Scientist: The target is a RusA-like resolvase from Tankvirus tank, possibly just one domain of the protein. Where does our minibinder sit on it?

Colleague: Along an exposed strand near the N-terminus and against the neighbouring helix. Every structure and every effect on binding we discuss comes from a prediction model, with no laboratory measurement behind it.

Scientist: Here is the target: MVIEWVMWIHRANILTNNDRKHHHDKEFKAAKTALKALGGAQFRKIGRHQRVRMDVTVSYPPRIYMDAANLQATMKAYVDGMTSPSGKRDPKAGFLQDDSDKFFSGPFIEWSGWPSGREGYFAFHVKLTPLDPWERPPKPTYL

And the starting binder: SDEEVDALMESALEQGAEVEVPLGEYADALLERLLEAGALVDVNKTEDEDGNVTEMVLQVPLIEDGEVKTAIFHVLDPN

Backbone model:
Amino acid sequence: MVIEWVMWIHRANILTNNDRKHHHDKEFKAAKTALKALGGAQFRKIGRHQRVRMDVTVSYPPRIYMDAANLQATMKAYVDGMTSPSGKRDPKAGFLQDDSDKFFSGPFIEWSGWPSGREGYFAFHVKLTPLDPWERPPKPTYL
Amino acid sequence: SDEEVDALMESALEQGAEVEVPLGEYADALLERLLEAGALVDVNKTEDEDGNVTEMVLQVPLIEDGEVKTAIFHVLDPN
Repeated sequence: MVIEWVMWIHRANILTNNDRKHHHDKEFKAAKTALKALGGAQFRKIGRHQRVRMDVTVSYPPRIYMDAANLQATMKAYVDGMTSPSGKRDPKAGFLQDDSDKFFSGPFIEWSGWPSGREGYFAFHVKLTPLDPWERPPKPTYL
Repeated sequence: SDEEVDALMESALEQGAEVEVPLGEYADALLERLLEAGALVDVNKTEDEDGNVTEMVLQVPLIEDGEVKTAIFHVLDPN
């Protein structure tokens, strides 16, 4: 069954790939903690899954634009909260056995084409799609 | 009303756990108040075949004195 929800994240809690170089920053650490907590709560609501694809459609605050690819760091912190809610990797404790490609496809992030409609807020529409168990595909000819 | 929404929000945040919100007509006002306060919010909606929202759950992380809690608002009858 497909599961969908919306994450409303104030720009103060957005992590971008450039911010990762300043991981000692107090604001960066606080945002990361908040995103992980939100992800942990969502895991407790949606439960454990075997294998999923995550598609994300993002809307930016009014009059703000950025490349959606830079928001991977935000989604990573959130997903880490879903997979490792205690802060330590435990294959039995998170929403997946682990976040490797055999269990987790994504997150795939693209722009919605529309503003979020709320000052200062990003809106991430998240869609989880169940996948069949992983099977090794045919070997690519270039290998 | 704004006062009723504020009271629900404060009660849920003080309890730090799950709170039922019997006020479907206040769902948008509750979300707006949470966002005005700078919260991070996950909004989960369940829709019927006609696109009517039949359930809405808001989840809000709280960080106090290094401790992380989550306020959960179950909006009953969100239409």

What holds them together?

Colleague: The binder's second strand pairs with the target's strand, Val41 and Val43 making backbone hydrogen bonds to target Trp8 and Val6. Binder Leu35 lies against target Trp8, Arg118 and Tyr121, while the binder's third strand covers the target helix.

Scientist: Take that as the current lead. What happens with Glu32 to Gln, Asp42 to Met and Ile63 to Ser?

Colleague: The design ranks far lower, with no reliable placement on the target. Asp42 in the current lead hydrogen-bonds to target Tyr78, which methionine cannot readily do, and Ile63 covers target Thr33 and Ala34, a job serine is small and polar for. Glu32 only grazes target Arg118. Any of these changes could contribute.

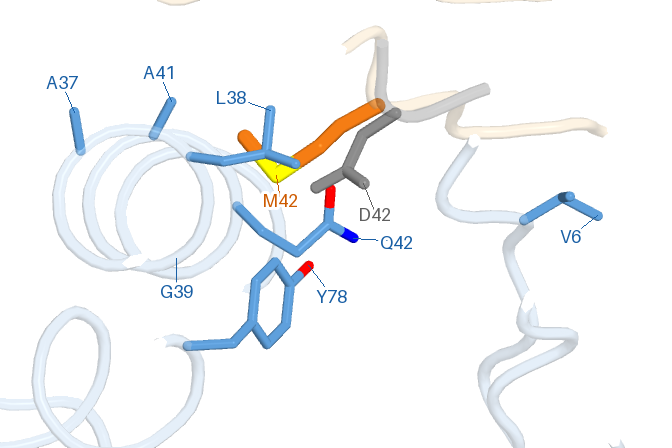
Asp42 to Met, overlaid on the earlier pose near target Leu38, Gln42 and Tyr78, with the old side chain gray, the new one orange and target residues blue. Each close-up shows one of several predicted models, with close polar atoms joined by dashes; the description keeps to bonds found in a majority of the models.

Scientist: How about Leu35 to Glu with Ala39 to Phe?

Colleague: Much less likely to bind, by the model, and again the pose is uncertain. Glutamate puts a charge where the second helix's leucine meets the target's aromatic rings. Phenylalanine may crowd the loop whose backbone bonds to target Tyr121.

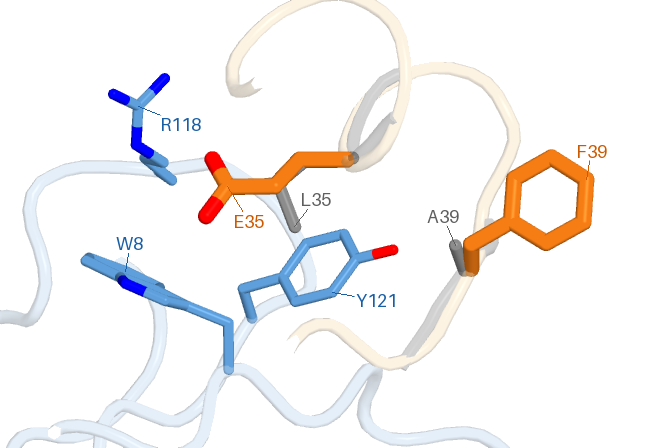
Leu35 to Glu and Ala39 to Phe, overlaid on the earlier pose by target Trp8, Arg118 and Tyr121.

Scientist: And Leu40 to Tyr, Asp42 to Asn and Gln59 to Arg?

Colleague: That ranks far lower too, without a trustworthy complex. Leu40 nestles among target Ile9, Asn13, Ala34, Leu35 and Leu38, where tyrosine may not fit. Arginine would replace Gln59's hydrogen bond to target Gln42 with a positive charge near target Lys45. The asparagine's share is unclear.

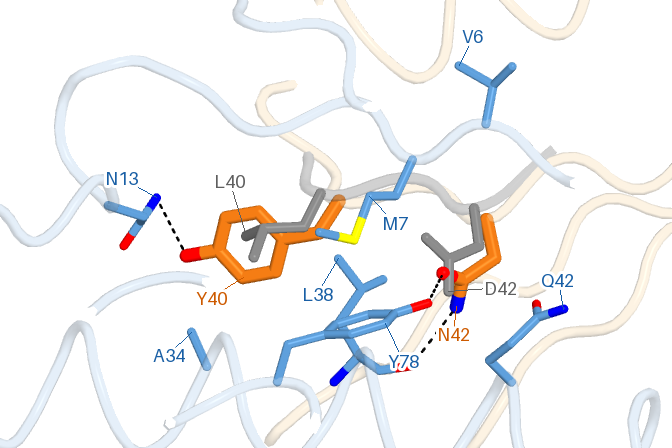
Leu40 to Tyr and Asp42 to Asn near target Asn13, Ala34, Leu38 and Tyr78.

Scientist: What about Asp42 to Asn with Glu47 to Tyr and Glu55 to Tyr?

Colleague: It ranks higher and becomes the current lead. Asn42 keeps the bond to target Tyr78 and adds one to the backbone of target Leu38, since an amide can donate as well as accept. Binder Gln59 switches its bond from target Gln42 to the backbone of Ala41. Positions 47 and 55, on the binder's strands, have no lasting target contact before or after, so contacts don't explain any part they play.

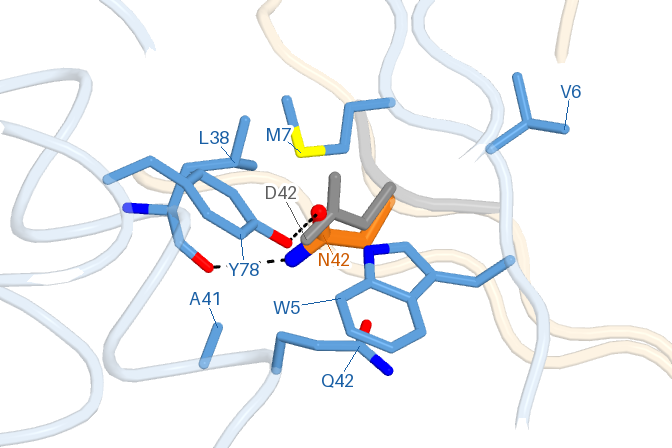
Asp42 to Asn among target Trp5, Leu38, Gln42 and Tyr78.

Scientist: Then Ala39 to Leu and Val43 to Met?

Colleague: The model finds this more likely to bind, so both carry forward. Met43 preserves the strand pairing, and its longer, flexible side chain reaches target Val6 and Trp8. Leu39 makes the same backbone bond as alanine. The added nonpolar contact is a plausible cause, though the mutations come together.

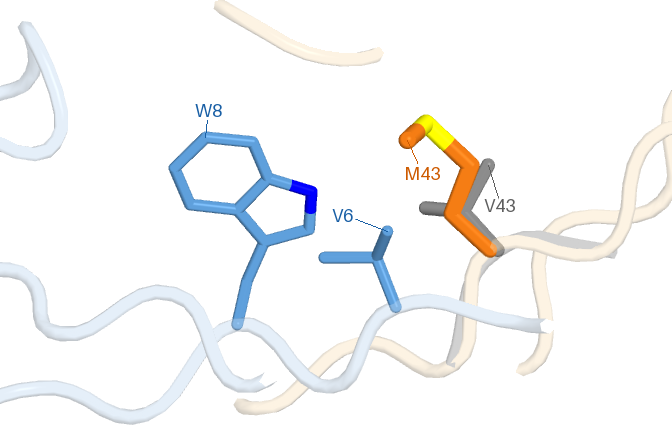
Val43 to Met beside target Val6 and Trp8.

Scientist: What do Leu40 to His and Met43 to Tyr do?

Colleague: The design ranks lower, and the binder docks differently. His40 leaves leucine's largely hydrophobic pocket for target His10, Ala12 and Asn13. Tyr43 pairs with target Trp8 instead of Val6 and reaches Arg118 and Tyr121. The strand has slipped along its partner, perhaps because the rings suit the original alignment poorly.

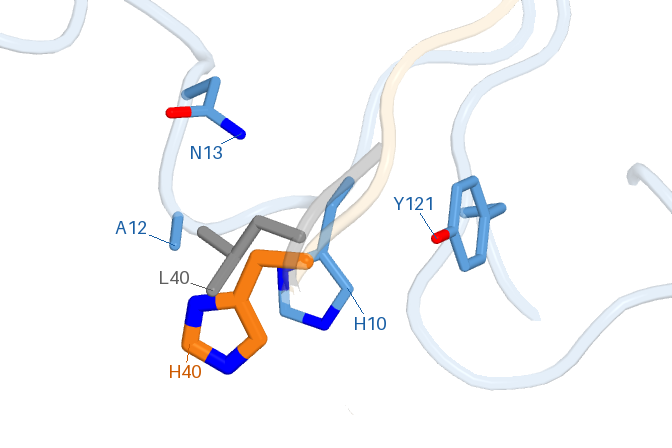
Leu40 to His near target His10, Ala12 and Asn13, with the old binder laid onto the new pose.

Scientist: Suppose we take Leu39 to Met and Val41 to Asn.

Colleague: Binding is less likely, by the model, and the pose changes. Position 39 loses its bond to target Tyr121, and Asn41 bonds to target Asn13 instead of pairing with Trp8. Valine favors strands more than asparagine does, which may matter even for a backbone contact.

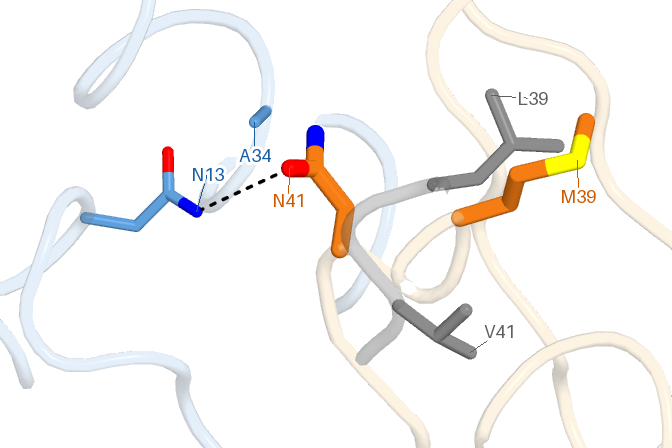
Leu39 to Met and Val41 to Asn near target Asn13 and Ala34, with the old binder laid onto the new pose.

Scientist: How do Leu39 to Ala, Asn42 to Asp and Pro61 to Ala fare?

Colleague: They give a design that ranks higher, now the current lead. The first two restore starting residues, keeping the bonds to target Tyr121 and Tyr78. Ala61, on the third strand, touches target Ala34, whereas proline touched Ala37 and Leu38. Elsewhere, binder Glu32 gains a salt bridge to target Arg118, Ile63 reaches target Ala30, and Gln59 returns to target Gln42. Removing proline may let the sheet settle differently, but that is an inference.

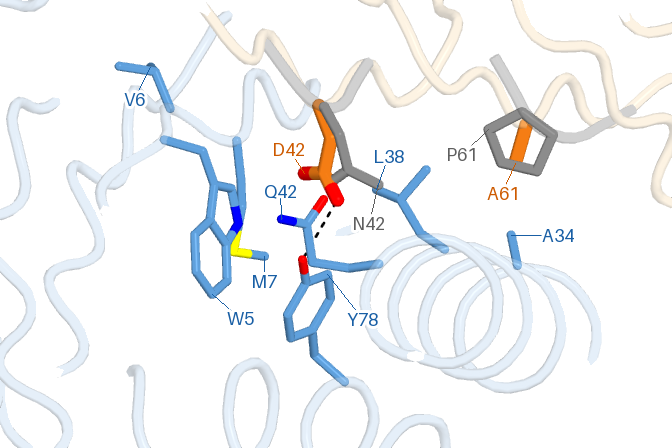
Asn42 to Asp and Pro61 to Ala near target Trp5, Ala34, Leu38 and Tyr78.

Scientist: What of Glu32 to Gln, Asn44 to Asp and Ile63 to Thr?

Colleague: It ranks far lower, and the model cannot settle on a pose. Glutamine lacks the charge for that salt bridge, aspartate cannot donate a hydrogen bond to target Gln42 as Asn44 can, and threonine offers less nonpolar surface to target Ala30 and Ala34.

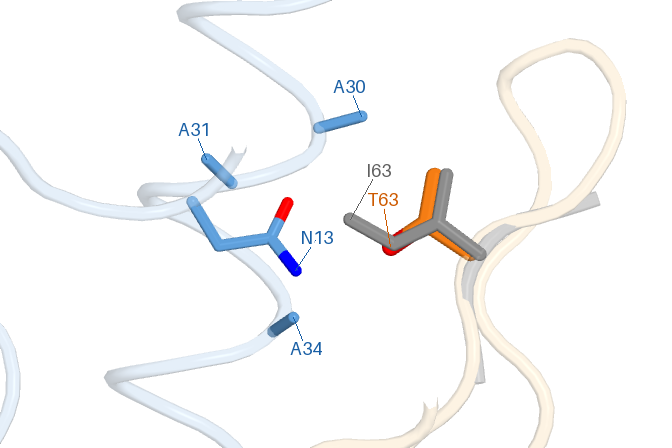
Ile63 to Thr, overlaid on the earlier pose near target Ala30, Ala31 and Ala34.

Scientist: And Leu35 to Phe, Asp42 to Asn and Met43 to Ile?

Colleague: The ranking is about level, so the current lead stays. Phe35 keeps leucine's partners, Asn42 regains its bond to the backbone of target Leu38, and Ile43 leans on target Trp8 instead of Val6 while staying paired. These look like equivalent solutions, although opposing effects could cancel.

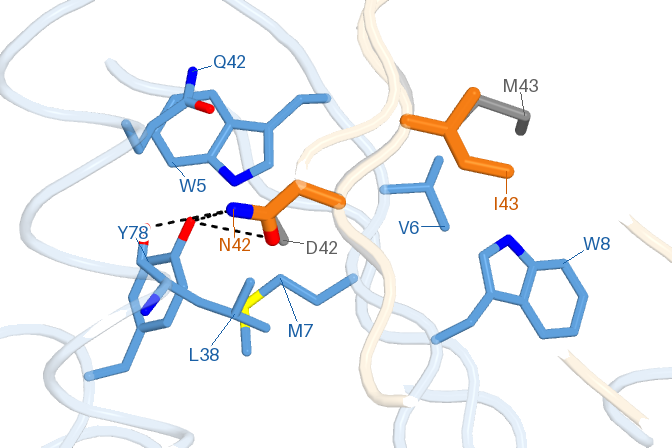
Asp42 to Asn and Met43 to Ile near target Val6, Trp8, Leu38 and Tyr78.

Scientist: What happens with Asp42 to Ala, Ala61 to Pro and Val68 to Pro?

Colleague: Far less likely to bind, by the model, with the binder repositioned. Ala42 touches target Ile9 and Leu38 but cannot bond to Tyr78. Positions 61 and 68 both lose target Ala34, and 68 also loses Thr33. Proline lacks a backbone hydrogen to donate, so putting it in the third and fourth strands may distort the sheet.

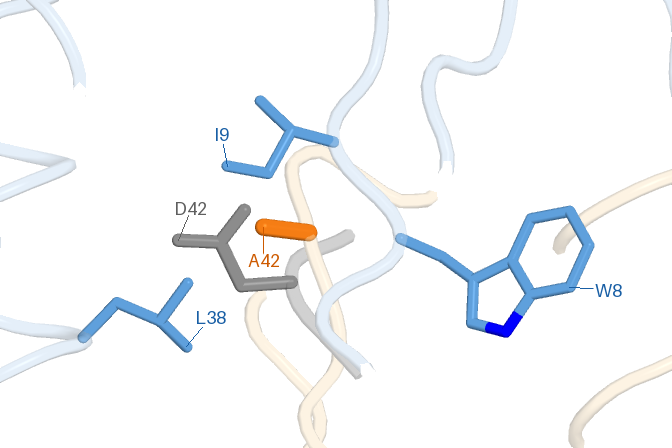
Asp42 to Ala near target Trp8, Ile9 and Leu38, with the old binder laid onto the new pose.

Scientist: How about Leu35 to Met, Asp42 to Asn and Met43 to Val?

Colleague: It ranks roughly the same, and the current lead is kept. Met35 covers the same patch as leucine, and Asn42 bonds to target Tyr78 and Leu38. Val43 holds the pairing but loses side-chain contact with target Val6, suggesting that contact is dispensable here.

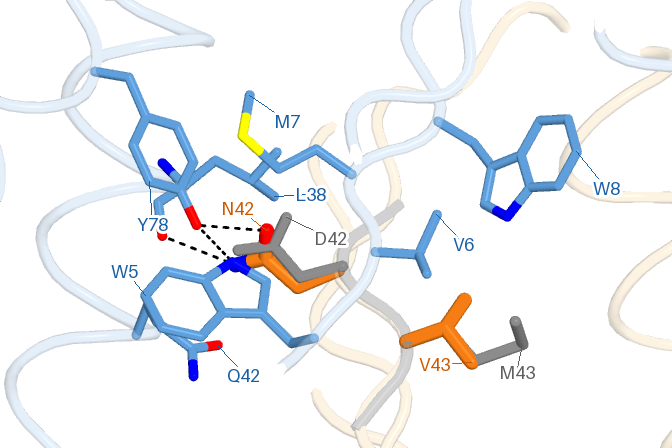
Asp42 to Asn and Met43 to Val near target Val6, Trp8, Leu38 and Tyr78.

Scientist: And Ala39 to Ile with Ala61 to Pro?

Colleague: The design ranks far lower. In its altered pose, position 39 has lost target Tyr121 and position 61 has lost target Ala34. Branched isoleucine may strain the loop. Proline sat at 61 in earlier leads, so it does not rule out the original pose by itself.

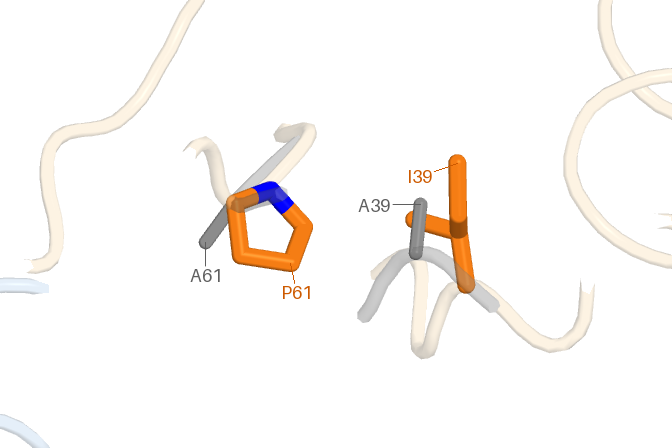
Ala39 to Ile and Ala61 to Pro, with the old binder laid onto the new pose and no target residue close enough to draw.

Scientist: What about Glu32 to Gln with Met43 to Phe?

Colleague: The model makes that much less likely to bind. The salt bridge to target Arg118 becomes a hydrogen bond, and Phe43 stays paired with target Val6 but no longer rests its side chain there. Those modest changes hardly explain so large a drop, though the lost charge may count.

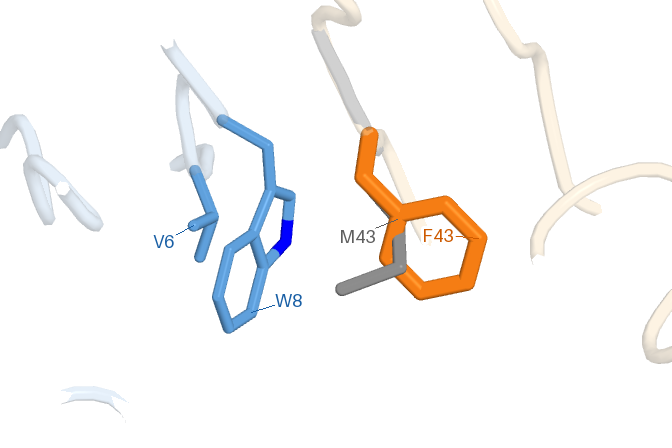
Met43 to Phe beside target Val6 and Trp8.

Scientist: Suppose it's Leu34 to Ala, Asn44 to Glu and Ala61 to Leu.

Colleague: It ranks far lower. Glu44 does form a salt bridge with target Lys45, but gives up the bond to Gln42. Leu61 shifts to target Ala37 and Leu38, while binder Ile63 loses target Ala30 and Val68 loses target Thr33 and Ala34. The larger residue may prop the sheet off the helix. Binder position 34 only brushes target Tyr121 either way.

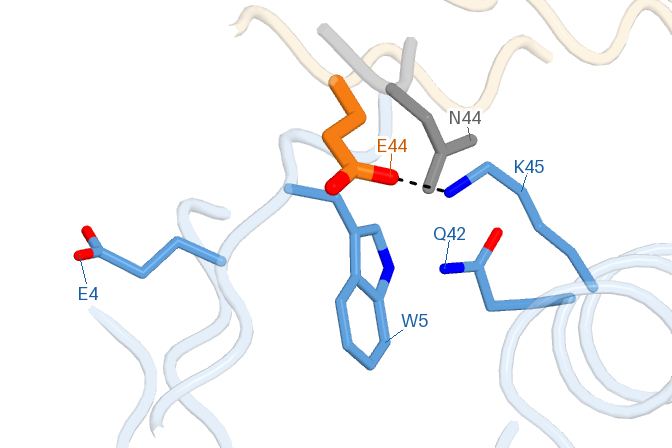
Asn44 to Glu near target Trp5, Gln42 and Lys45.

Scientist: How does Met43 to Phe do with Ile63 to Gly?

Colleague: Lower in the ranking, and differently docked. Phe43 pairs with target Trp8 and lies against Arg118 and Tyr121, much as tyrosine did. Gly63 has no side chain to cover target Ala30 and Ala34. Phe43 kept its alignment when Ile63 was present, so losing that anchor may permit the slip.

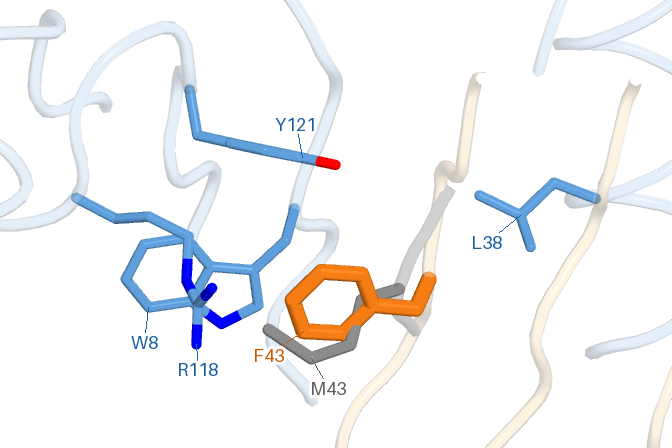
Met43 to Phe near target Trp8, Arg118 and Tyr121, with the old binder laid onto the new pose.

Scientist: And Val57 to Ala, Gln59 to Ala and Ile63 to Leu?

Colleague: This is less likely to bind, by the model. Ala57 sits against target Lys45, which valine only skimmed, but Ala59 cannot hydrogen-bond to target Gln42. Leu63 keeps target Ala30 and loses Ala34, as does Ala61. The third strand seems to fit the helix less well.

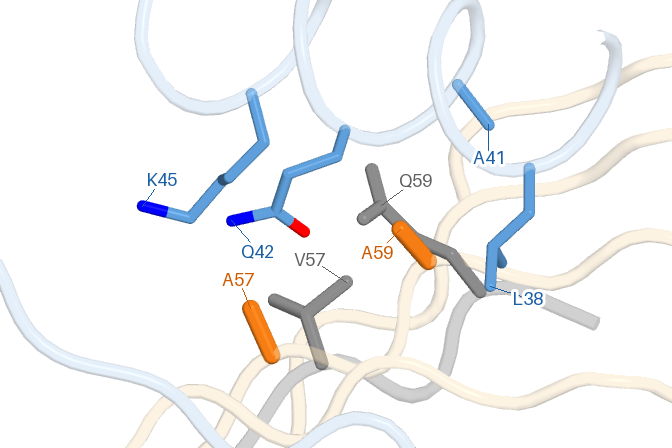
Val57 to Ala and Gln59 to Ala near target Ala41, Gln42 and Lys45.

Scientist: Which design comes out best overall?

Colleague: The current lead, carrying Val43 to Met, Glu47 to Tyr, Glu55 to Tyr and Pro61 to Ala. It ranks far higher than the start, with a confidently predicted interface: SDEEVDALMESALEQGAEVEVPLGEYADALLERLLEAGALVDMNKTYDEDGNVTYMVLQVALIEDGEVKTAIFHVLDPN

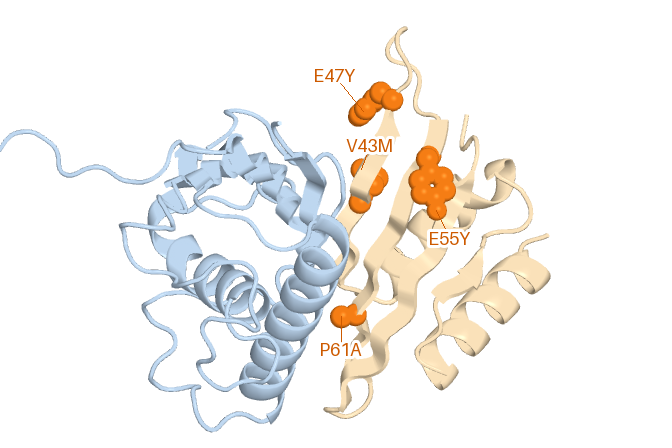
The final complex, with the target pale blue, the binder pale orange and side chains changed from the start as orange spheres.

Scientist: So what does this target want from a binder?

Colleague: The predictions favor a strand paired with target Trp8 and Val6, using binder Val41 and a methionine, isoleucine or valine at 43. Around it, they favor a hydrophobic residue at 35, leucine at 40, and aspartate or asparagine at 42 for target Tyr78. Against the target helix, they prefer small Ala61, nonpolar Ile63 and Val68, and amides at 44 and 59 for target Gln42. Glu32 supplies a charge for target Arg118.

Since mutations always come in groups, the warnings are tentative. The predictions disfavor neutralizing Glu32, charging 35 or 44, rings at 39, 40 or 43, replacing Ile63, and proline or extra bulk where the binder's sheet meets the target helix.